The target was Peptidase M15A.

Target sequence: MQLTKNFTLAEMVRSATAERKEYREQFDPPEDIKENLIELCTHILQPLRNIVGQPIFVNSGYRCPRLNKDIGGKKNSQHLTGQAADLQATGEMSNTFLYRAILDNKLPFDQLIWEYGDDTEPEWVHVSYSSRNRREVFRV

Starting minibinder: MDIFSMVMASEDVQHNPKVRKQLKEERKKYSEEEKKLLKKFFRRYFPYFVEKLPEEKIFKKIDKSDFSEEEKKILKRITKKVIKIYEEFLKENQ

Here is the predicted structure of the unmutated complex.
């Protein structure tokens, strides 16, 4: 299922952990979760892809409750509702460039998080979209 | 993107502080030249290996590369250590 021009449902629910543990519900989320993924892709991921002009790897999108618990995700994670994605750059683009593209182009995020890494680059970028629209920016 | 970053960002590891610390301490053991070599090799194949860290397939790609024989030995040695850390972690959580 194509959510936007460059993002599919398949990549937004992809999980090697869920495949290995046979969490089949991961790959067929409820309709309200699919609607949230469409909103996230429409308002954040697709505009970001258009801005950077390079493929973006979705490391993690939707996480079903069993998956989220197994990997140590927070109980109130926005991945549980299909409202968040963890992103990594491909090619010669850096994760720092993704982070700055989201922030500097004022994409309508709820949370934008620089996840781990060092002083120059995060290991991934967490971004979320929701009606809360908190515009929270921080590093972990 | 090198093999340490790929494993640290993986679903199984990204939120586990003990394994992340172990990987960071292992990474510190290597020179800047070795870290640069890891990045040069693994950046070519990201995200090809991200869902699986198959030692055999990675070693085949190293062997077919145009890196020097010394560089290939370094790549294999470090790759094997990182995969071992990752696999031991998976066994403890399975």
């Amino acid at each position: 299922m194509q959510l936007t021009k460059n993002f599919t449902l398949a990549e937004m629910v992809r999980s090697a952990t869920a495949e290995r543990k046979e969490y089949r519900e991961q790959f067929d989320p409820p309709e309200d979760i699919k609607e949230n993924l469409i909103e996230l892709c429409t308002h954040i991921l697709q505009p970001l892809r258009n801005i950077v002009g390079q493929p973006i790897f979705v490391n993690s999108g939707y996480r079903c409750p069993r998956l989220n618990k197994d990997i140590g995700g927070k109980k109130n994670s926005q991945h549980l509702t299909g409202q968040a994605a963890d992103l990594q750059a491909t090619g010669e683009m850096s994760n720092t460039f993704l982070y700055r593209a989201i922030l500097d182009n004022k994409l309508p995020f709820d949370q934008l998080i620089w996840e781990y890494g060092d002083d120059t680059e995060p290991e991934w970028v967490h971004v979320s979209y929701s009606s809360r629209n908190r515009r929270e920016v921080f590093r972990v | 993107m090198d093999i340490f970053s790929m494993v640290m960002a993986s679903e199984d590891v990204q939120h586990n502080p003990k394994v992340r610390k172990q990987l960071k301490e292992e990474r510190k053991k290597y020179s800047e030249e070795e870290k640069k070599l890891l990045k040069k090799f693994f950046r070519r194949y990201f995200p090809y290996f991200v869902e699986k860290l198959p030692e055999e397939k990675i070693f085949k790609k190293i062997d077919k590369s145009d890196f020097s024989e010394e560089e290939k030995k370094i790549l294999k040695r470090i790759t094997k250590k990182v995969i071992k850390i990752y696999e031991e972690f998976l066994k403890e959580n399975q």

Nothing here was measured: every structure and outcome is a computational prediction.

The first trial made the binder substitutions Glu11Gln and Val50Arg, and predicted affinity increased. Glu11 had hydrogen-bonded to target Ser15 and Thr17. Glutamine kept the Ser15 bond, exchanged Thr17 for target Ser60 and rested against target Ile71, perhaps because its amide can donate hydrogen bonds as well as accept them. Arg50 lay against target Phe57, as valine had. Either substitution could have helped, and both entered the current lead.

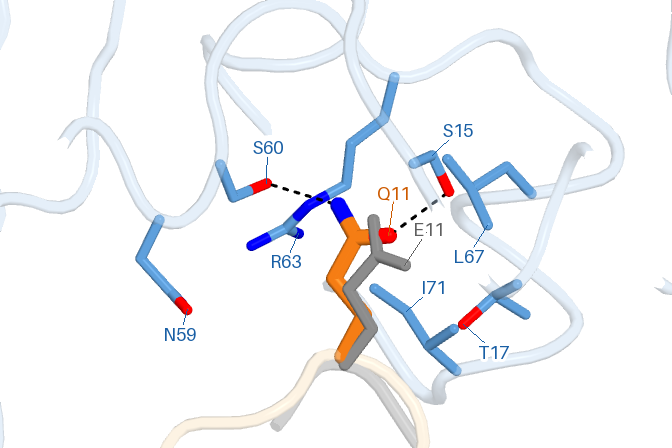
Glu11Gln, with the old side chain in gray, the new one in orange, and target residues including Ser15, Thr17, Ser60 and Ile71 in blue. These views use one predicted model apiece and draw its polar contacts as dashes; some don't hold up in repeat predictions, and the text doesn't count them.

Ala9Tyr and Phe46Ser came next, and predicted affinity decreased sharply. Tyrosine preserved alanine's backbone hydrogen bond to target Asn59 and added bonds to target Asn95 and Glu123. Serine, however, lost the packing that Phe46 had supplied against target Phe57, Gln88 and Thr90, and the salt bridge from binder Glu51 to target Arg14 disappeared. The new polar contacts apparently could not replace the ring.

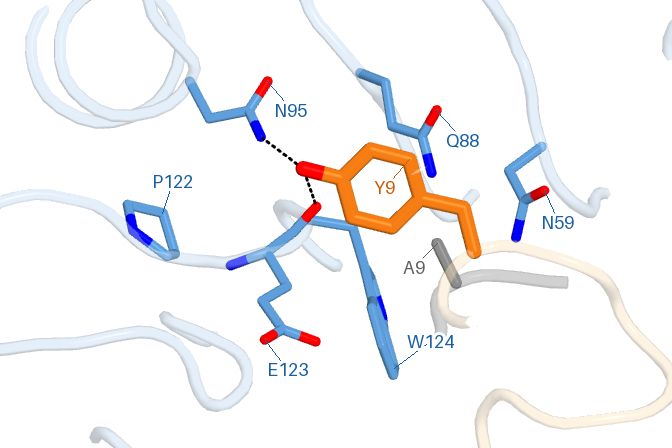
Ala9Tyr beside target Asn59, Asn95, Glu123 and Trp124.

With Arg43Glu and Lys52Gln, the third trial decreased predicted affinity. Arg43 had formed a salt bridge with target Glu92, so the reversal put two negative charges together, a likely penalty. Gln52 settled against target Arg20, but binder Glu51 again lost its bridge.

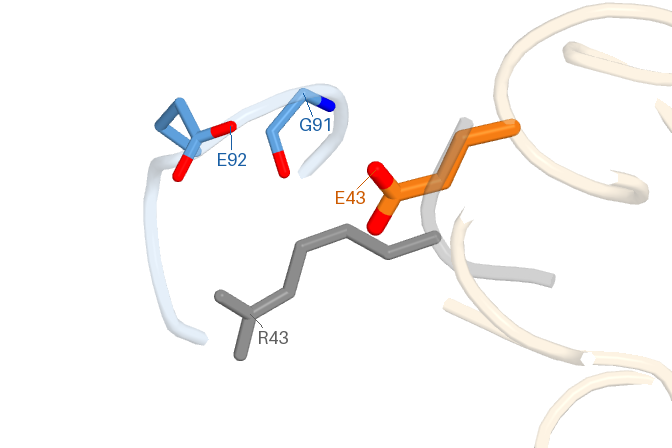
Arg43Glu near target Gly91 and Glu92.

The fourth trial paired Gln11Glu with Arg43Ala, and predicted affinity decreased. Glutamate traded target Ser60 for hydrogen bonds to target Thr17 and the Ala16 backbone, while alanine had neither the length nor the charge to pair with target Glu92. Either change may have been costly.

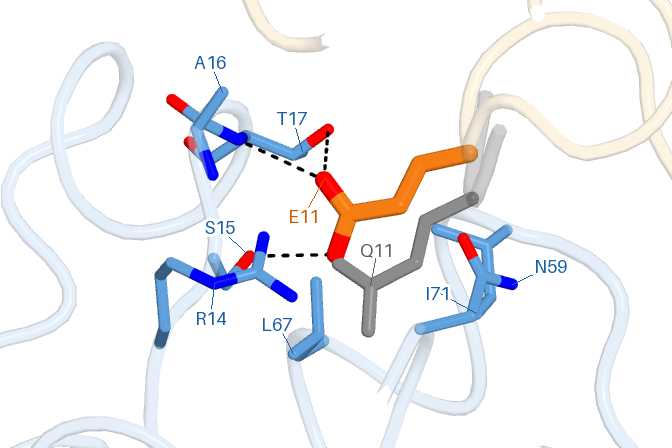
Gln11Glu among target Ser15, Ala16, Thr17 and Ile71.

Met8Ser and Leu90Tyr brought a large decrease in predicted affinity. The short serine lost methionine's contact with target Glu123, while tyrosine leaned on target Arg20, which leucine had only grazed. The binder shifted, and its Gln11 parted from target Ser60 and Ile71. Substitutions can thus disturb contacts well beyond their own positions.

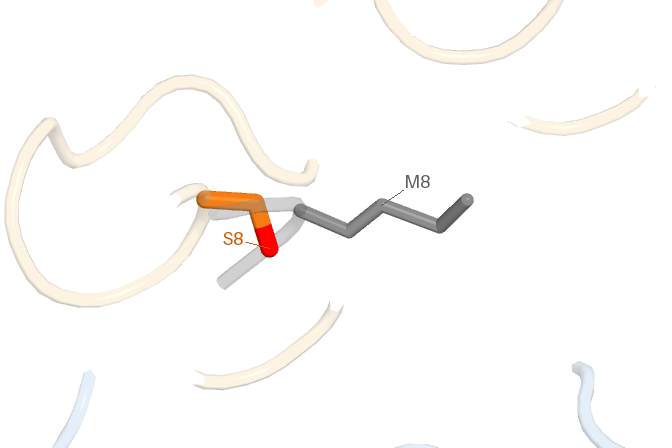
Met8Ser, with the old binder overlaid on the new pose and no target residue close enough to draw.

In the sixth trial, Ala9Asn and Gln14Leu greatly decreased predicted affinity. Both original residues had touched target Trp124, with the Ala9 backbone bonded to target Asn59 and Gln14 to target Arg63. The variant could not be placed reliably on the target, so no new contacts could explain the result.

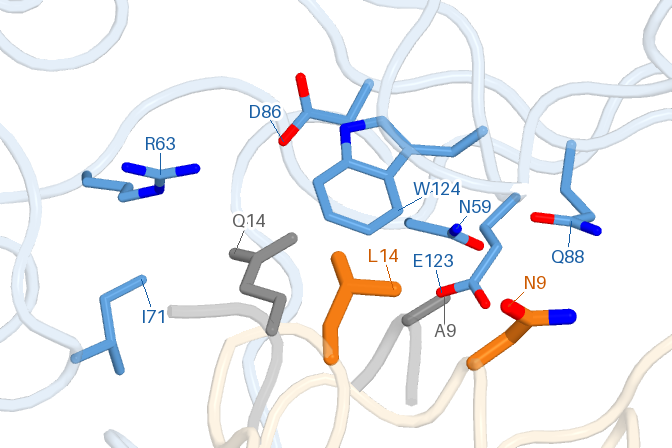
Gln14Leu and Ala9Asn with target Asn59, Arg63, Asp86 and Trp124.

When Ser10Leu and His15Gly were tried, predicted affinity decreased steeply. Position 10 made no lasting contact in either form. His15 had covered target Ile71 and Gly72, whereas glycine hardly reached Ile71. Removing that side chain may also have loosened the loop, since binder Ala9 lost its bond to target Asn59.

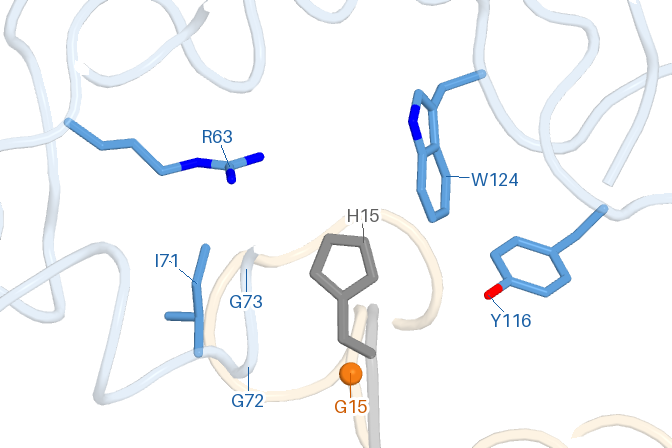
His15Gly beside target Ile71, Gly72 and Gly73.

The eighth trial introduced Met8Leu and Gln14Lys, and predicted affinity increased. Leucine retained methionine's packing against target Glu123. Lysine stayed on target Trp124 and replaced the hydrogen bond to target Arg63 with one to target Asn59, plus a salt bridge to target Asp86. That pairing plausibly outweighed having positive Arg63 nearby, although lysine was not tested alone. Binder Lys24 also gained a bridge to target Glu123. Both substitutions joined Gln11 and Arg50 in the current lead.

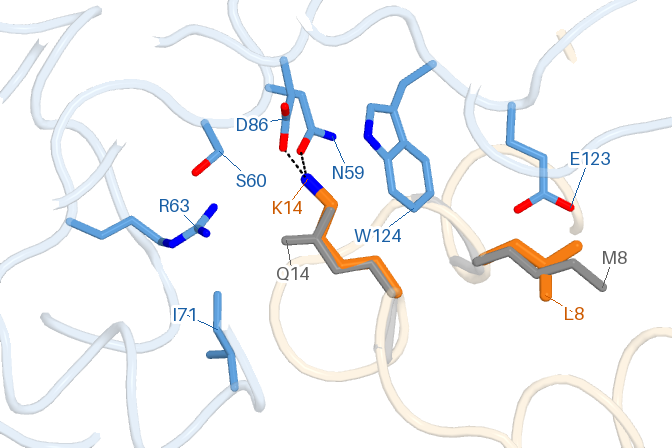
Gln14Lys and Met8Leu with target Asn59, Arg63, Asp86, Glu123 and Trp124.

Against this updated lead, Gln11Glu and Pro47Leu decreased predicted affinity. Leucine maintained proline's contact with target Phe57 and reached target Thr90 too. Glutamate turned from target Ser60 and Ile71 toward Ala16 and Thr17, which may have been the cost, as may the loss of proline's rigidity.

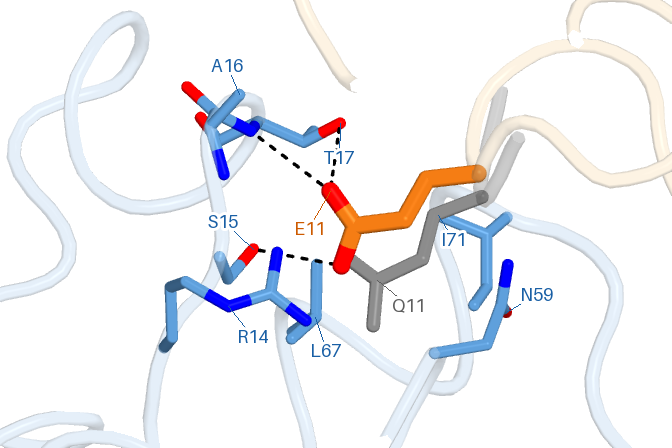
Gln11Glu near target Ser15, Ala16, Thr17 and Ile71.

Glu51Arg and Asn93His, in the tenth trial, produced a large decrease in predicted affinity. Glu51 had nestled against target Arg14 and Ala16 and paired with the Arg14 charge. Arginine replaced that attraction with likely repulsion, and binder Pro47 left target Phe57. A new backbone hydrogen bond from His93 to target Lys21 evidently did not compensate.

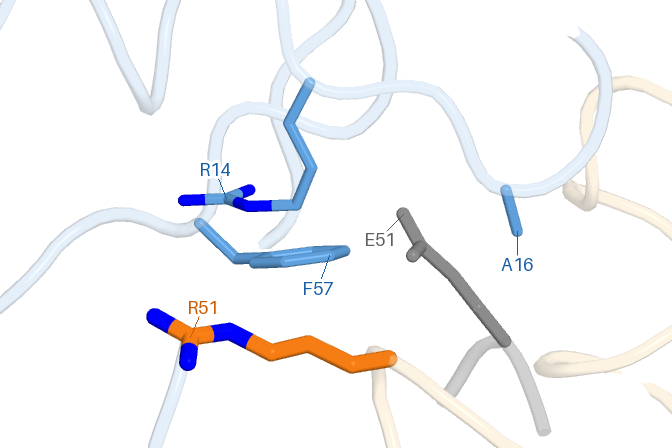
Glu51Arg with target Arg14, Ala16 and Phe57.

The eleventh trial repeated Gln11Glu and Arg43Ala, now on the lead carrying Leu8 and Lys14, and predicted affinity again decreased. The links to target Ser60 and Glu92 vanished as before. Glutamate's hydrogen bonds around target Thr17 seemed insufficient to offset this in either background.

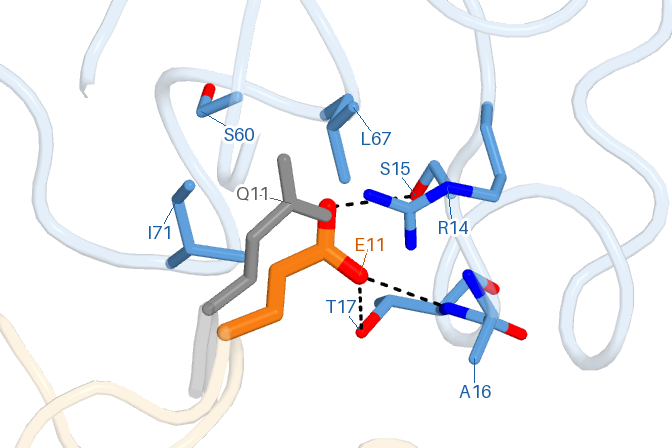
Gln11Glu alongside target Ser15, Thr17, Ser60 and Ile71.

Combining Gln11Glu with Asp12Pro decreased predicted affinity. Glutamate once more gave up target Ser60. Asp12 had hydrogen-bonded to target Thr17 and formed a salt bridge with target Arg20, and proline's nonpolar ring could do neither. Every return to Glu11 had fared worse, though always alongside another substitution.

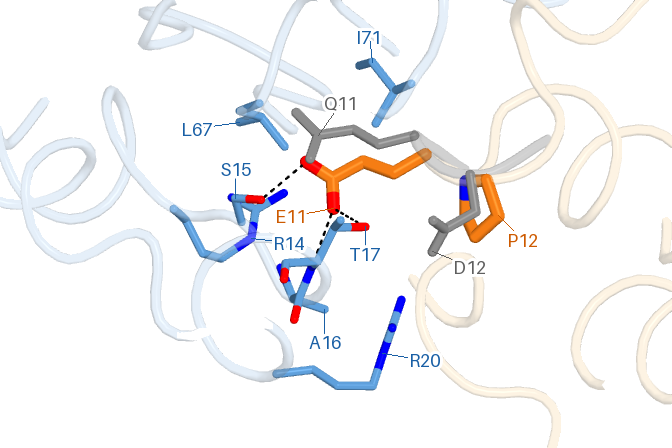
Gln11Glu and Asp12Pro with target Ser15, Thr17 and Arg20.

The thirteenth trial tested Gln11Arg and Arg50Leu, and the decrease in predicted affinity was large. Gln11 had fitted among target Ser15, Ser60 and Ile71, and Arg50 against target Phe57. Arginine might be too long for position 11, but the modelled placement was too uncertain to show a cause.

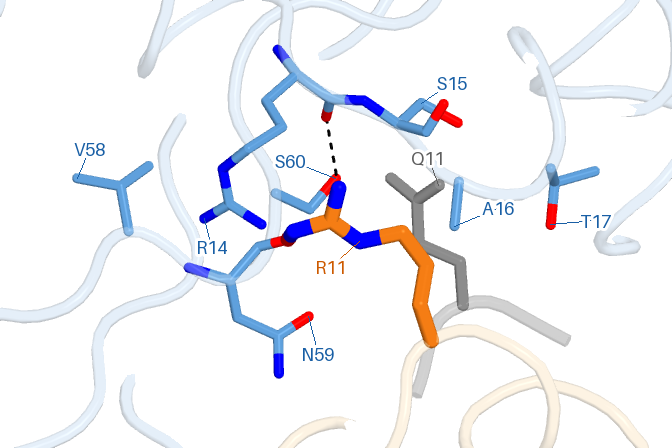
Gln11Arg near target Arg14, Ser15, Asn59 and Ser60.

After Arg20Phe and Glu51Trp in the binder, predicted affinity decreased. Both rings found surfaces: Phe20 met target Tyr116 and Trp124, and Trp51 met target Arg14 and Ala16. Yet binder position 20 lost its salt bridge to target Glu123, as did binder Lys24, and position 51 lost its bridge to Arg14. Packing appeared to be an incomplete substitute, even with binder Arg27 now pairing with Glu123.

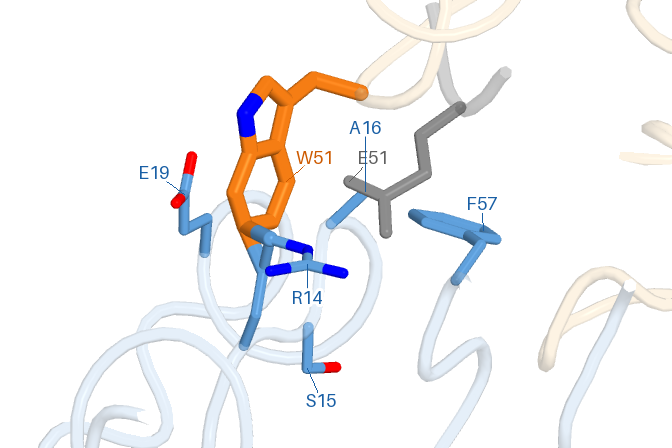
Glu51Trp beside target Arg14, Ala16 and Phe57.

Asp12Gln with Phe46Val sharply decreased predicted affinity. Neutral glutamine hydrogen-bonded to target Arg20 but lost the salt bridge and the contact with target Thr17. Valine failed to hold the surface around target Phe57, and binder Pro47 and Glu51 lost their respective links to target Phe57 and Arg14. Together with the serine result, this suggested that position 46 needed size as well as hydrophobicity.

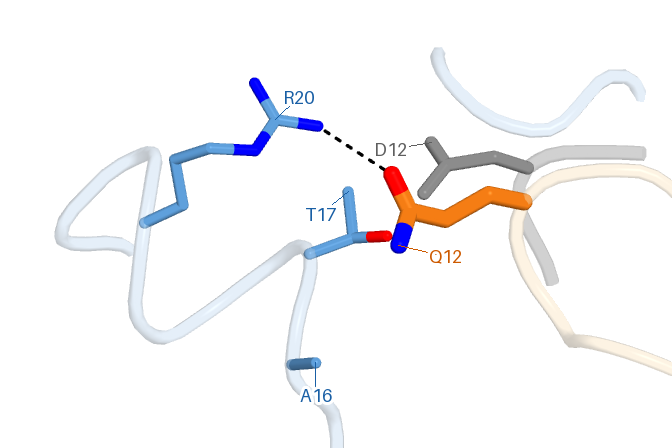
Asp12Gln with target Ala16, Thr17 and Arg20.

In the sixteenth trial, Ser5Tyr and Arg43Tyr led to a decrease in predicted affinity. Ser5 had only brushed target Gln88, while Tyr5 reached target Pro122 and Glu123 and bonded to the backbone of target Asp118. Tyr43 reduced the salt bridge with target Glu92 to a hydrogen bond, and binder Glu51 lost its bridge too. Those charge pairs may have mattered more than the added surface.

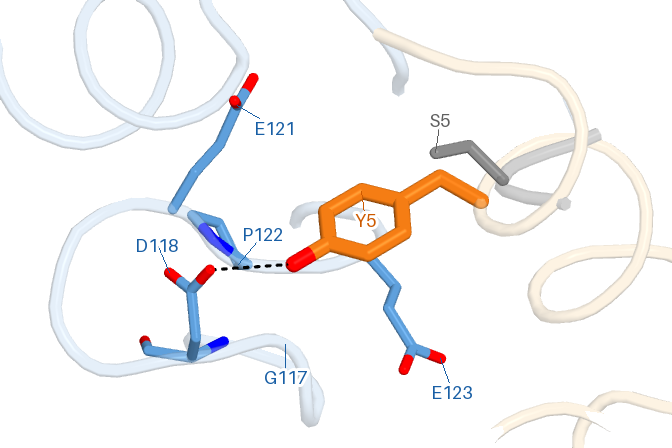
Ser5Tyr near target Asp118, Pro122 and Glu123.

Pro47Asn and Leu90Arg followed, and predicted affinity decreased. Asparagine touched target Thr90 instead of Phe57, whose aromatic ring probably suited proline better. Arg90 brought a positive charge close to target Arg20, another possible penalty.

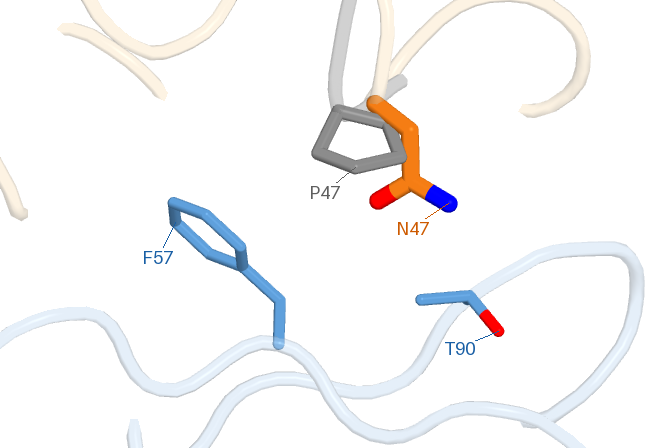
Pro47Asn with target Phe57 and Thr90.

The eighteenth trial made Met1Leu and Lys14Glu, which greatly decreased predicted affinity. Met1 had rested on target Gln88, where leucine made only glancing contact. Glu14 stayed on target Trp124 and paired with target Arg63, but now faced the like charge of target Asp86. Across glutamine, lysine and glutamate, the results suggested that complementing Asp86 mattered more than complementing Arg63.

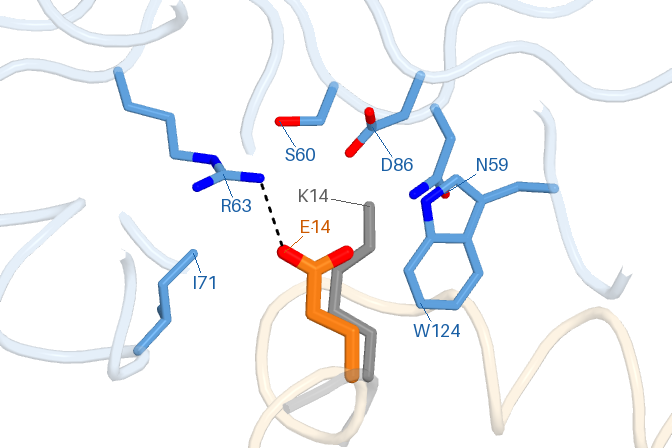
Lys14Glu among target Asn59, Arg63, Asp86 and Trp124.

The best design was therefore the lead from the eighth trial, carrying Met8Leu, Glu11Gln, Gln14Lys and Val50Arg. Its predicted affinity was far above that of the start, and its interface was modelled with confidence.

Final sequence: MDIFSMVLASQDVKHNPKVRKQLKEERKKYSEEEKKLLKKFFRRYFPYFREKLPEEKIFKKIDKSDFSEEEKKILKRITKKVIKIYEEFLKENQ

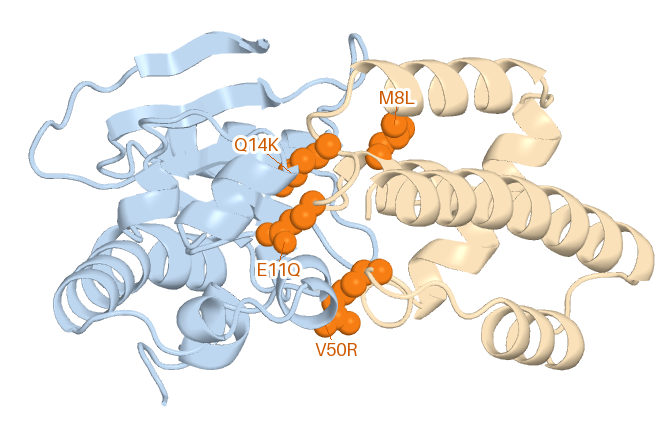
The whole final complex, with the target in pale blue, the binder in pale orange and side chains that differ from the start as orange spheres.

The predictions favored a binder with two main contact regions, although paired substitutions left each position's share uncertain. In the first, they favored leucine or methionine at 8 against target Glu123, alanine at 9 by target Asn59, a neutral amide at 11 between target Ser15 and Ser60, and an acid at 12 for target Arg20. Lysine at 14 suited target Asp86, and histidine at 15 covered target Ile71. In the second, they favored a large aromatic at 46 and proline at 47 on target Phe57, which also accommodated binder Arg50, flanked by a positive charge at 43 for target Glu92 and a negative one at 51 for target Arg14. Binder Arg20 and Lys24 complemented target Glu123. The predictions argued against reversing these charges, shrinking the side chains at 8, 15 or 46, and trading salt bridges for aromatic bulk.